# Substitutions in a minibinder against a Megasphaera NifU-like protein

An arginine projecting from a β-strand marked the binding site on the target, a NifU-like protein from Megasphaera. The site continued across a loop onto a largely hydrophobic helix. The starting binder had 63 residues in three helices. All structures were modeled, and every binding effect described here is a prediction drawn from them, not a measurement.

Target sequence: MTPTLNDIETVLERQIRPILANHHGDVAVVDYTDHVLRIRLTGRCSACPSALLTTEEIIAAKVKEYLPQIRDVILVSGVSDDLISQAKSLLAHHSRP

Starting binder and first lead: SREMMEQYYTAAVLVLKELMKEYGREGEQQRILEEFYRRFQSARSKKEAFALLYEFGMRIMNN

Computed backbone of the complex, before any changes:
Amino acid sequence: MTPTLNDIETVLERQIRPILANHHGDVAVVDYTDHVLRIRLTGRCSACPSALLTTEEIIAAKVKEYLPQIRDVILVSGVSDDLISQAKSLLAHHSRP
Amino acid sequence: SREMMEQYYTAAVLVLKELMKEYGREGEQQRILEEFYRRFQSARSKKEAFALLYEFGMRIMNN
């Protein structure tokens, strides 16, 4: 049985976000492709190196407990707001001049 | 570098997801992102990554 993105979001909402809230953090799904779930941490805990290692292990264990079809959970780091803004600007005014 | 390419991929996916929500295309999200993932494996630069983002973004907005 292959989990949907909705199944993953439900597990994140019910099992993961309460844990992250204790550390003023949140989580965002990047994608789920080829049985690999990529997530990124958001909020105040996103820059703490020790919290990143512990959080990745906790999240991976919890997600696999509820969705054992997921082979790996990868924490993506280093994506800046500036890079996201650059990507958005490509599509903001897509009309041809 | 490989770390930079992962960052470009992630930024692109985040933008595509927002765009699909804006255009009411969330029902196609998994299929579109699976195709994007496969195509992205060939990208080797920021220019190529953003060109692919543009192609998929135009598909979402126009189709």
């Amino acid at each position: 049985m292959t989990p949907t993105l909705n199944d993953i979001e439900t597990v994140l909402e019910r099992q993961i976000r309460p844990i992250l809230a204790n550390h003023h953090g949140d989580v965002a799904v990047v994608d789920y492709t080829d049985h690999v779930l990529r997530i990124r941490l958001t909020g105040r805990c996103s820059a703490c190196p020790s919290a990143l290692l512990t959080t990745e292990e906790i999240i991976a264990a919890k997600v696999k407990e509820y969705l054992p079809q997921i082979r790996d959970v990868i924490l993506v780091s280093g994506v800046s707001d500036d890079l996201i803004s650059q990507a958005k600007s490509l599509l903001a005014h897509h009309s041809r001049p | 570098s490989r770390e930079m390419m992962e960052q470009y991929y992630t930024a692109a996916v985040l933008v595509l997801k927002e765009l699909m929500k804006e255009y009411g295309r969330e029902g196609e999200q998994q299929r579109i992102l699976e195709e994007f993932y496969r195509r992205f494996q060939s990208a080797r630069s920021k220019k190529e990554a953003f060109a692919l983002l543009y192609e998929f973004g135009m598909r979402i907005m126009n189709n």

## Trial 1. E6R/A11I/M58F

Binder Glu6 formed a salt bridge with target Arg38, while binder Ala11 lay against target Leu83 and Ile84, and binder Met58 against target His94. According to the prediction, E6R/A11I/M58F bound far worse than the starting design. No reliable pose emerged. Repulsion between the new arginine and target Arg38 was a plausible cause, although no substitution was isolated.

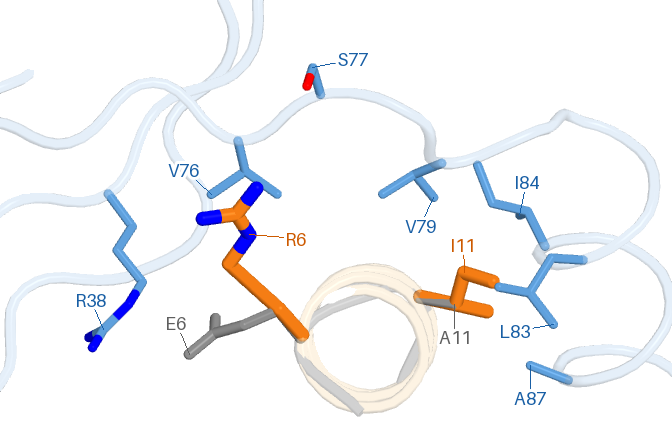
A11I and E6R laid onto the earlier pose near target Arg38, Leu83 and Ile84, with old side chains gray, new ones orange and target residues blue. These views use one predicted model apiece and draw its polar contacts as dashes; some don't hold up in repeat predictions, and the text doesn't count them.

## Trial 2. Y9H/E18W/K46F

Binder Tyr9 and Lys46 hydrogen-bonded to target Asp31 and Gln86, respectively, and binder Glu18 paired with target Lys88. Set against the current lead, Y9H/E18W/K46F was a far weaker predicted binder. Its placement was uncertain, perhaps because several polar partnerships were disturbed together.

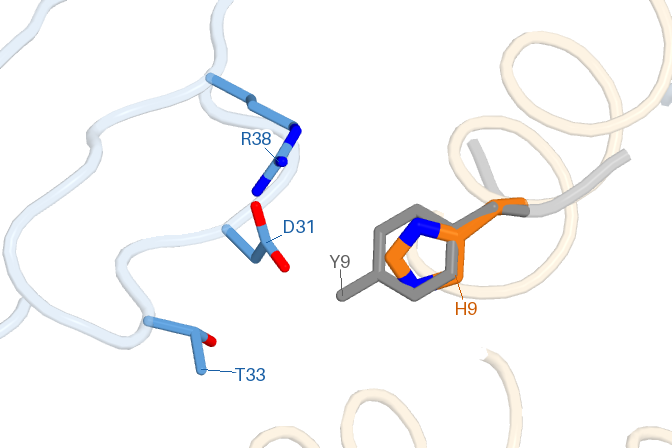
Y9H laid onto the earlier pose beside target Asp31, Thr33 and Arg38.

## Trial 3. A12P/Y37H/A43V

Binder Tyr37, in helix 2, rested on target Thr33 and Asp34; binder Ala12 in helix 1 and Ala43 in a loop made no lasting contact. Predicted binding of A12P/Y37H/A43V was superior to that of the current lead, and all three substitutions were carried forward.

The smaller histidine retained only target Thr33, and binder Gln7 gained a hydrogen bond to the backbone of target Gly78. Proline, which usually distorts helices, may have adjusted helix 1, but no single substitution could be credited.

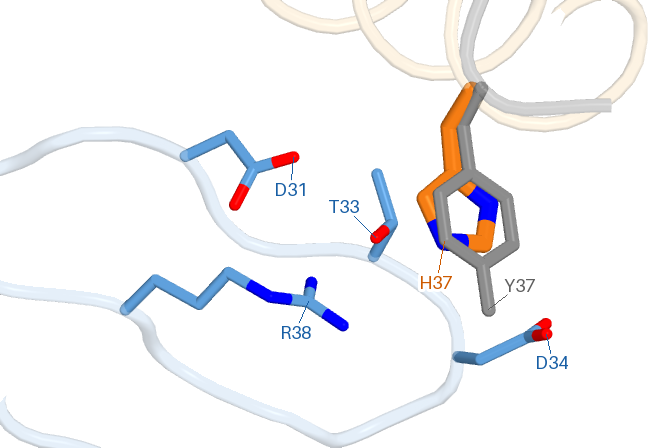
Y37H beside target Thr33 and Asp34.

## Trial 4. Q7E/T10K/H37A

Binder Gln7 engaged target Gly78 and Val79, binder Thr10 sat among target Val30, Val76 and Val79, and binder His37 met target Thr33. Q7E/T10K/H37A was predicted to bind worse than the current lead.

The pose shifted. The lysine reached target Ser46, Val79 and the Ser77 backbone, the glutamate kept only target Val79, and the alanine made no steady contact. Binder Tyr9 lost target Asp31, and binder Ala11 lost target Ile84. A long, charged side chain may have fitted poorly among the valines and displaced helix 1.

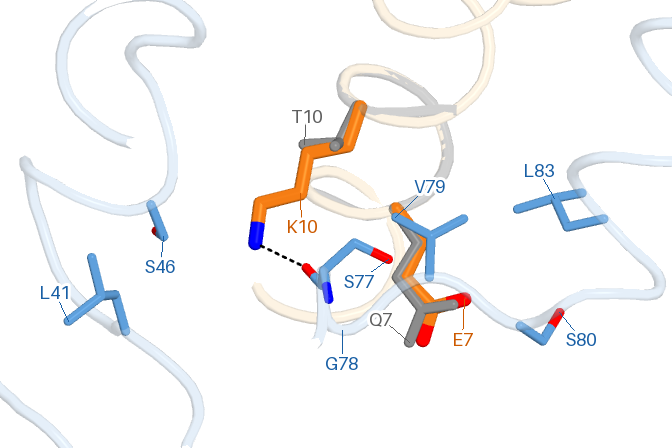
T10K and Q7E near target Ser46, Ser77 and Val79, with the old binder laid onto the new pose.

## Trial 5. V13L

Binder Val13, in helix 1, contacted Val30 on a target strand. Compared with the current lead, V13L was a much weaker binder in the model. No dependable pose was obtained. Because leucine preserved hydrophobicity, the result suggested a snug site with little room for a longer side chain.

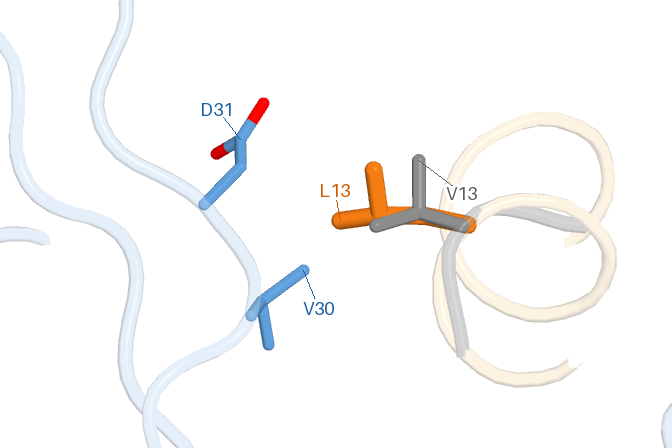
V13L laid onto the earlier pose beside target Val30 and Asp31.

## Trial 6. Y23E

Binder Tyr23, late in helix 1, only grazed target Ser95. Computed binding of Y23E was essentially indistinguishable from that of the current lead, which was retained. The glutamate made no persistent contact, consistent with a peripheral position that contributed little.

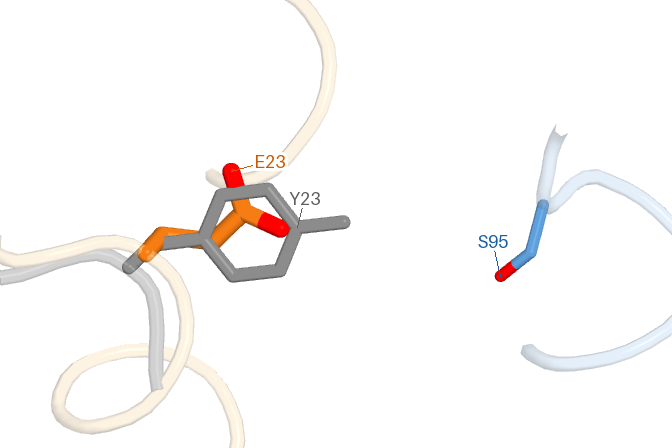
Y23E near target Ser95.

## Trial 7. Q7F/V15F/N62Y

Binder Gln7 hydrogen-bonded to the target Gly78 backbone, binder Val15 lay against target Ala87 and Lys88, and binder Asn62 had no steady partner. According to the prediction, Q7F/V15F/N62Y bound far worse than the current lead. The complex was poorly defined. Phenylalanine could not supply the glutamine's hydrogen bond and, at binder position 15, probably crowded the target helix.

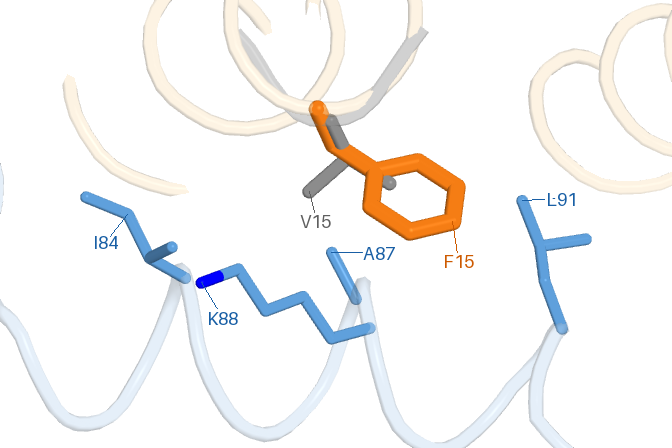
V15F laid onto the earlier pose among target Ile84, Ala87, Lys88 and Leu91.

## Trial 8. A11I/L19V/M58F

Binder Ala11 contacted target Leu83 and Ile84, binder Leu19 brushed target Leu91, and binder Met58 met target His94. Set against the current lead, A11I/L19V/M58F was a stronger predicted binder and replaced it.

The isoleucine lay against target Val79, the valine still brushed target Leu91, and the phenylalanine lightly touched target Leu91 and Ser95. Binder Glu3 and Gln7 gained hydrogen bonds to target Ser77, and binder Glu6 reached target Ile74, while contacts with target Leu83 and Gln86 were lost. Helix 1 may have seated better against the target loop. A11I and M58F had also appeared in trial 1, which cast suspicion on E6R there, although the backgrounds differed.

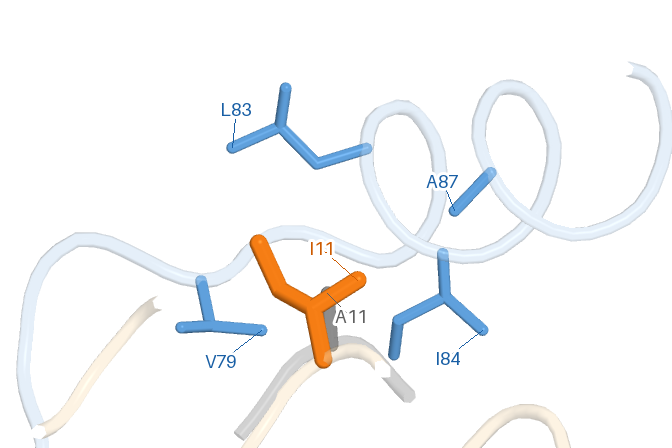
A11I among target Val79, Leu83, Ile84 and Ala87.

## Trial 9. Q7T/T10M/E22Y

Binder Gln7 now bonded to the target Ser77 backbone, binder Thr10 occupied the target's valine cluster, and binder Glu22 formed a salt bridge with target Lys88. Modeled binding of Q7T/T10M/E22Y was far inferior to that of the current lead. The variant could not be placed reliably. Shorter reach at binder position 7, crowding at 10 and lost charge at 22 could each have contributed.

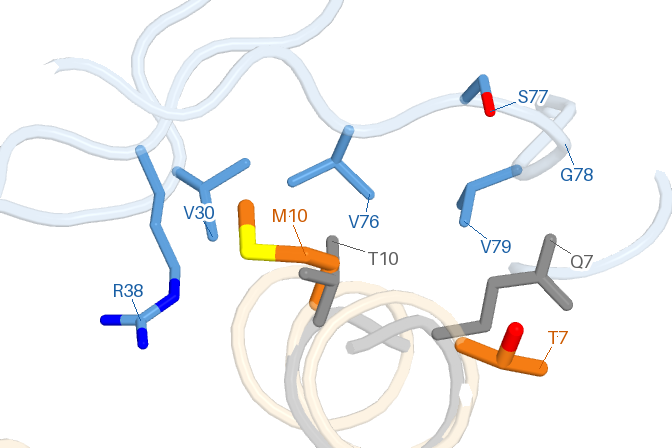
T10M and Q7T laid onto the earlier pose near target Val30, Val76, Ser77 and Val79.

## Trial 10. V15M/Q30K/F50V

Binder Val15 nestled against target Ile84, Ala87 and Lys88, binder Gln30 skimmed target Leu5 and Tyr32, and binder Phe50 covered target Ala87. V15M/Q30K/F50V was predicted to bind much worse than the current lead. No clear arrangement resulted. As in trial 7, a larger residue at binder position 15 may not have fitted, though removing the aromatic ring could also have mattered.

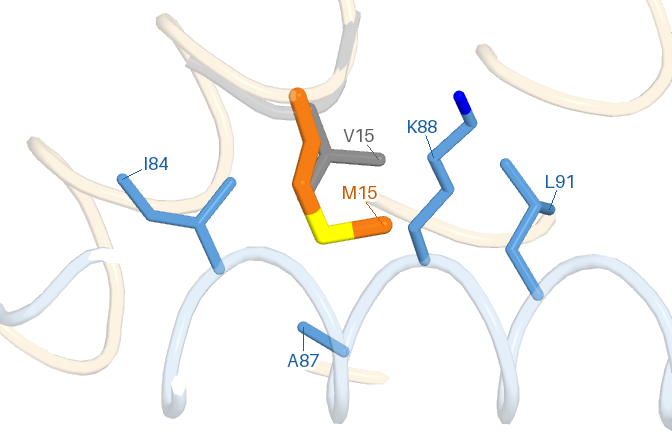
V15M laid onto the earlier pose near target Ile84, Ala87 and Lys88.

## Trial 11. Y9H/I11H/G57N

Binder Tyr9 engaged target Asp31 and Arg38, binder Ile11 contacted target Val79, and binder Gly57 just reached target Leu91. Relative to the current lead, Y9H/I11H/G57N was a far weaker computed binder. Its orientation was unresolved. Y9H again accompanied a large loss, but placing polar groups beside the target's valine and leucine offered another explanation.

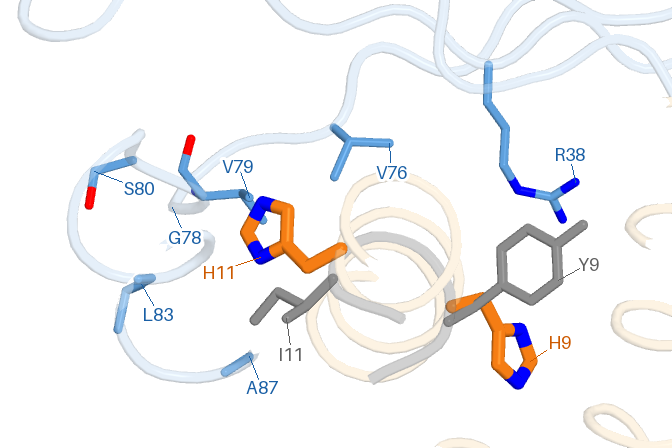
I11H and Y9H laid onto the earlier pose near target Arg38, Val79 and Leu83.

## Trial 12. E6R/T10I/H37R

Binder Glu6 paired with target Arg38 and touched target Ile74, binder Thr10 sat among the target valines, and binder His37 met target Thr33. Predicted binding of E6R/T10I/H37R fell far below that of the current lead. No trustworthy pose was found. Charge reversal opposite target Arg38 was again suspect, as was extra bulk at binder position 10.

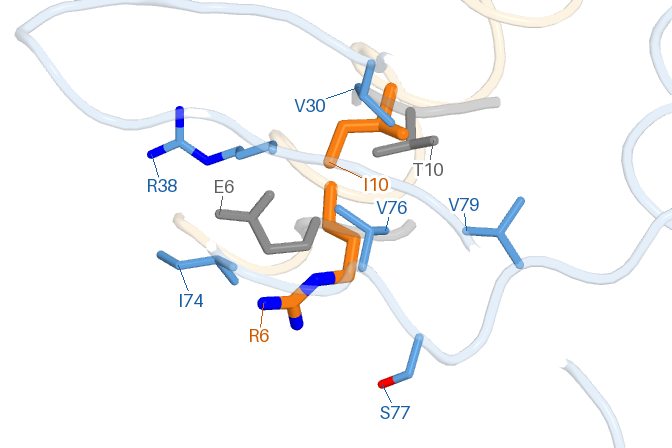
T10I and E6R near target Val30, Arg38, Ile74 and Val76.

## Trial 13. G57F

Binder Gly57, in helix 3, made only glancing contact with target Leu91. According to the model, G57F bound far worse than the current lead. Its binding mode was uncertain. Together with the asparagine in trial 11, this suggested little space for a sizeable side chain, either at the interface or within the binder.

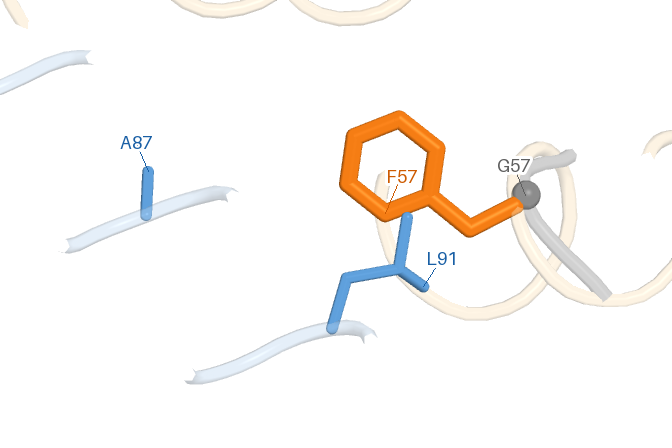
G57F laid onto the earlier pose beside target Ala87 and Leu91.

## Trial 14. I11N/E22S/H37F

Binder Ile11, Glu22 and His37 engaged target Val79, Lys88 and Thr33, respectively. Against the current lead, I11N/E22S/H37F was a much weaker predicted binder. It lacked a credible pose. A polar residue at binder position 11 was again a possible cause, alongside removal of a salt-bridging carboxylate.

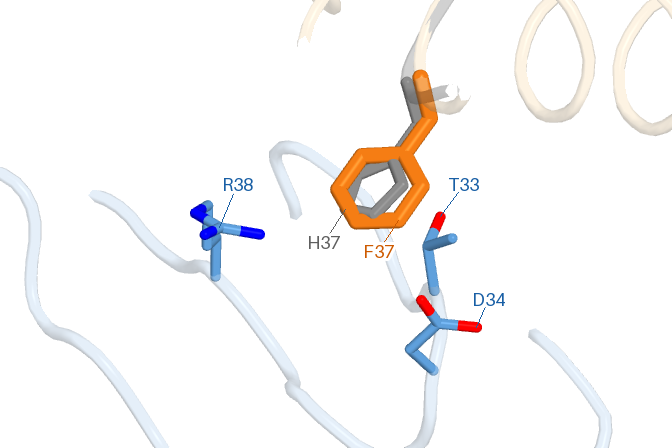
H37F laid onto the earlier pose near target Thr33, Asp34 and Arg38.

## Trial 15. E3L/E18Q/Y54N

Binder Glu3 hydrogen-bonded to target Ser77, binder Glu18 paired with target Lys88, and binder Tyr54 lay across target Leu91 and His94. Computed binding of E3L/E18Q/Y54N was far inferior to that of the current lead. New contacts could not be assigned. The loss of a hydrogen-bonding group, a charge and an aromatic surface may have weakened several parts of the interface at once.

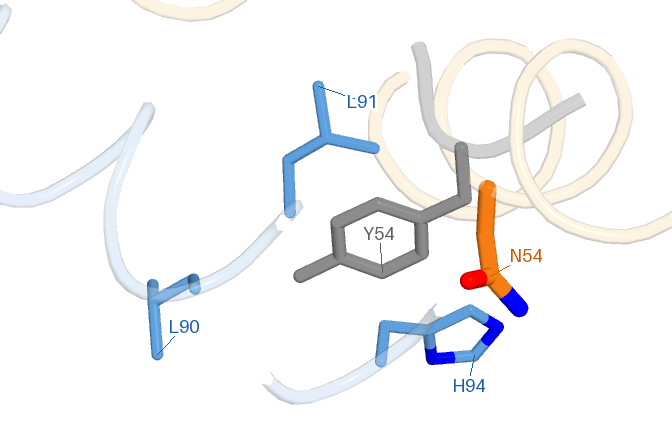
Y54N laid onto the earlier pose beside target Leu90, Leu91 and His94.

## Trial 16. E18L/Q30M/L53T

Binder Glu18 formed a salt bridge with target Lys88, whereas binder Gln30 only skimmed target Leu5 and Tyr32, and binder Leu53 grazed target Leu91. E18L/Q30M/L53T was predicted to bind far worse than the current lead. The model gave no settled complex. Trials 2 and 15 had also removed the charge at binder position 18, suggesting that it mattered, although it was never changed alone.

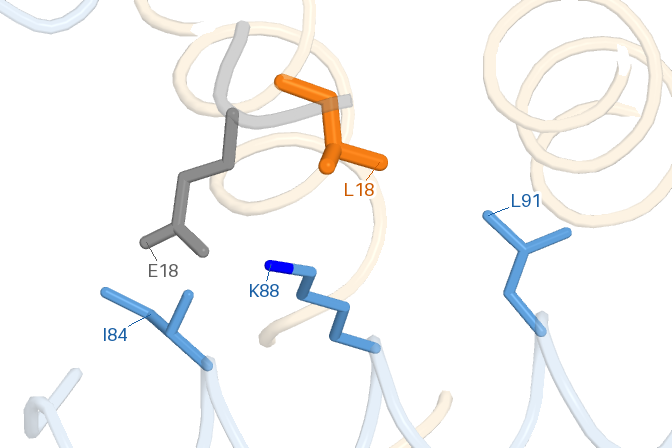
E18L laid onto the earlier pose near target Ile84, Lys88 and Leu91.

## Trial 17. Y54E

Binder Tyr54, in helix 3, rested on target Leu91 and His94. Set against the current lead, Y54E was a far weaker modeled binder. Its position on the target was unreliable. Like asparagine in trial 15, glutamate probably could not replace a broad ring against this largely nonpolar surface.

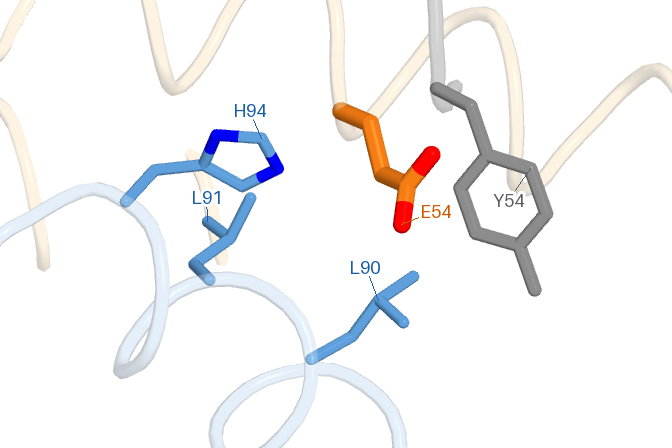
Y54E beside target Leu90, Leu91 and His94.

## Trial 18. M20L

Binder Met20, in helix 1, had no sustained contact with the target. Predicted binding of M20L was superior to that of the current lead, and the substitution was kept. The leucine likewise lacked a target partner, but binder Phe58 now settled against target Ser95. Direct contacts did not explain the gain; altered packing within the binder was one possibility.

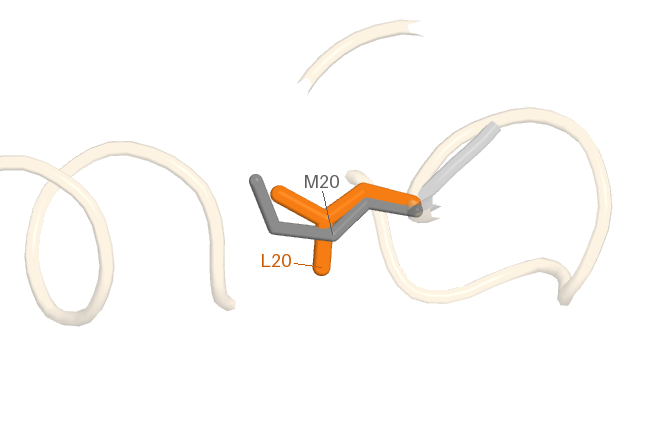
M20L, with no target residue close enough to be drawn.

## Final design and preferences of the target

The best design, from trial 18, carried A11I/A12P/L19V/M20L/Y37H/A43V/M58F. It was predicted to bind far better than the starting design, with a confidently modeled interface.

Final sequence: SREMMEQYYTIPVLVLKEVLKEYGREGEQQRILEEFHRRFQSVRSKKEAFALLYEFGFRIMNN

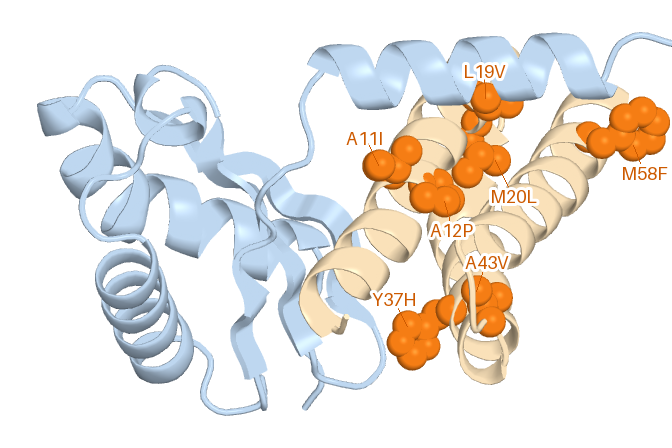
The final complex, with the target pale blue, the binder pale orange and side chains that differ from the start as orange spheres.

The predictions favored an interface carried mainly by binder helix 1. Compact binder residues suited its center: Thr10 in the target's valine cluster, Val13 against target Val30, and Val15 against the target helix, accompanied by hydrophobic Ile11 and Leu14. Around these, binder Glu6 complemented target Arg38, and binder Glu18 and Glu22 complemented target Lys88. Hydrogen bonds joined binder Glu3 and Gln7 to target Ser77, binder Tyr9 to target Asp31, and binder Lys17 to the backbone of target Val29 and Val30. On binder helix 3, the predictions favored aromatic Tyr54 against target Leu90, Leu91 and His94, with glycine retained at binder position 57.

Single substitutions argued most clearly against enlarging binder Val13 or Gly57 and against making binder Tyr54 acidic. Combined substitutions argued, less certainly, against bulk at binder positions 10 and 15, polarity at 11, histidine at 9, and removal of the acids facing target Arg38 and Lys88.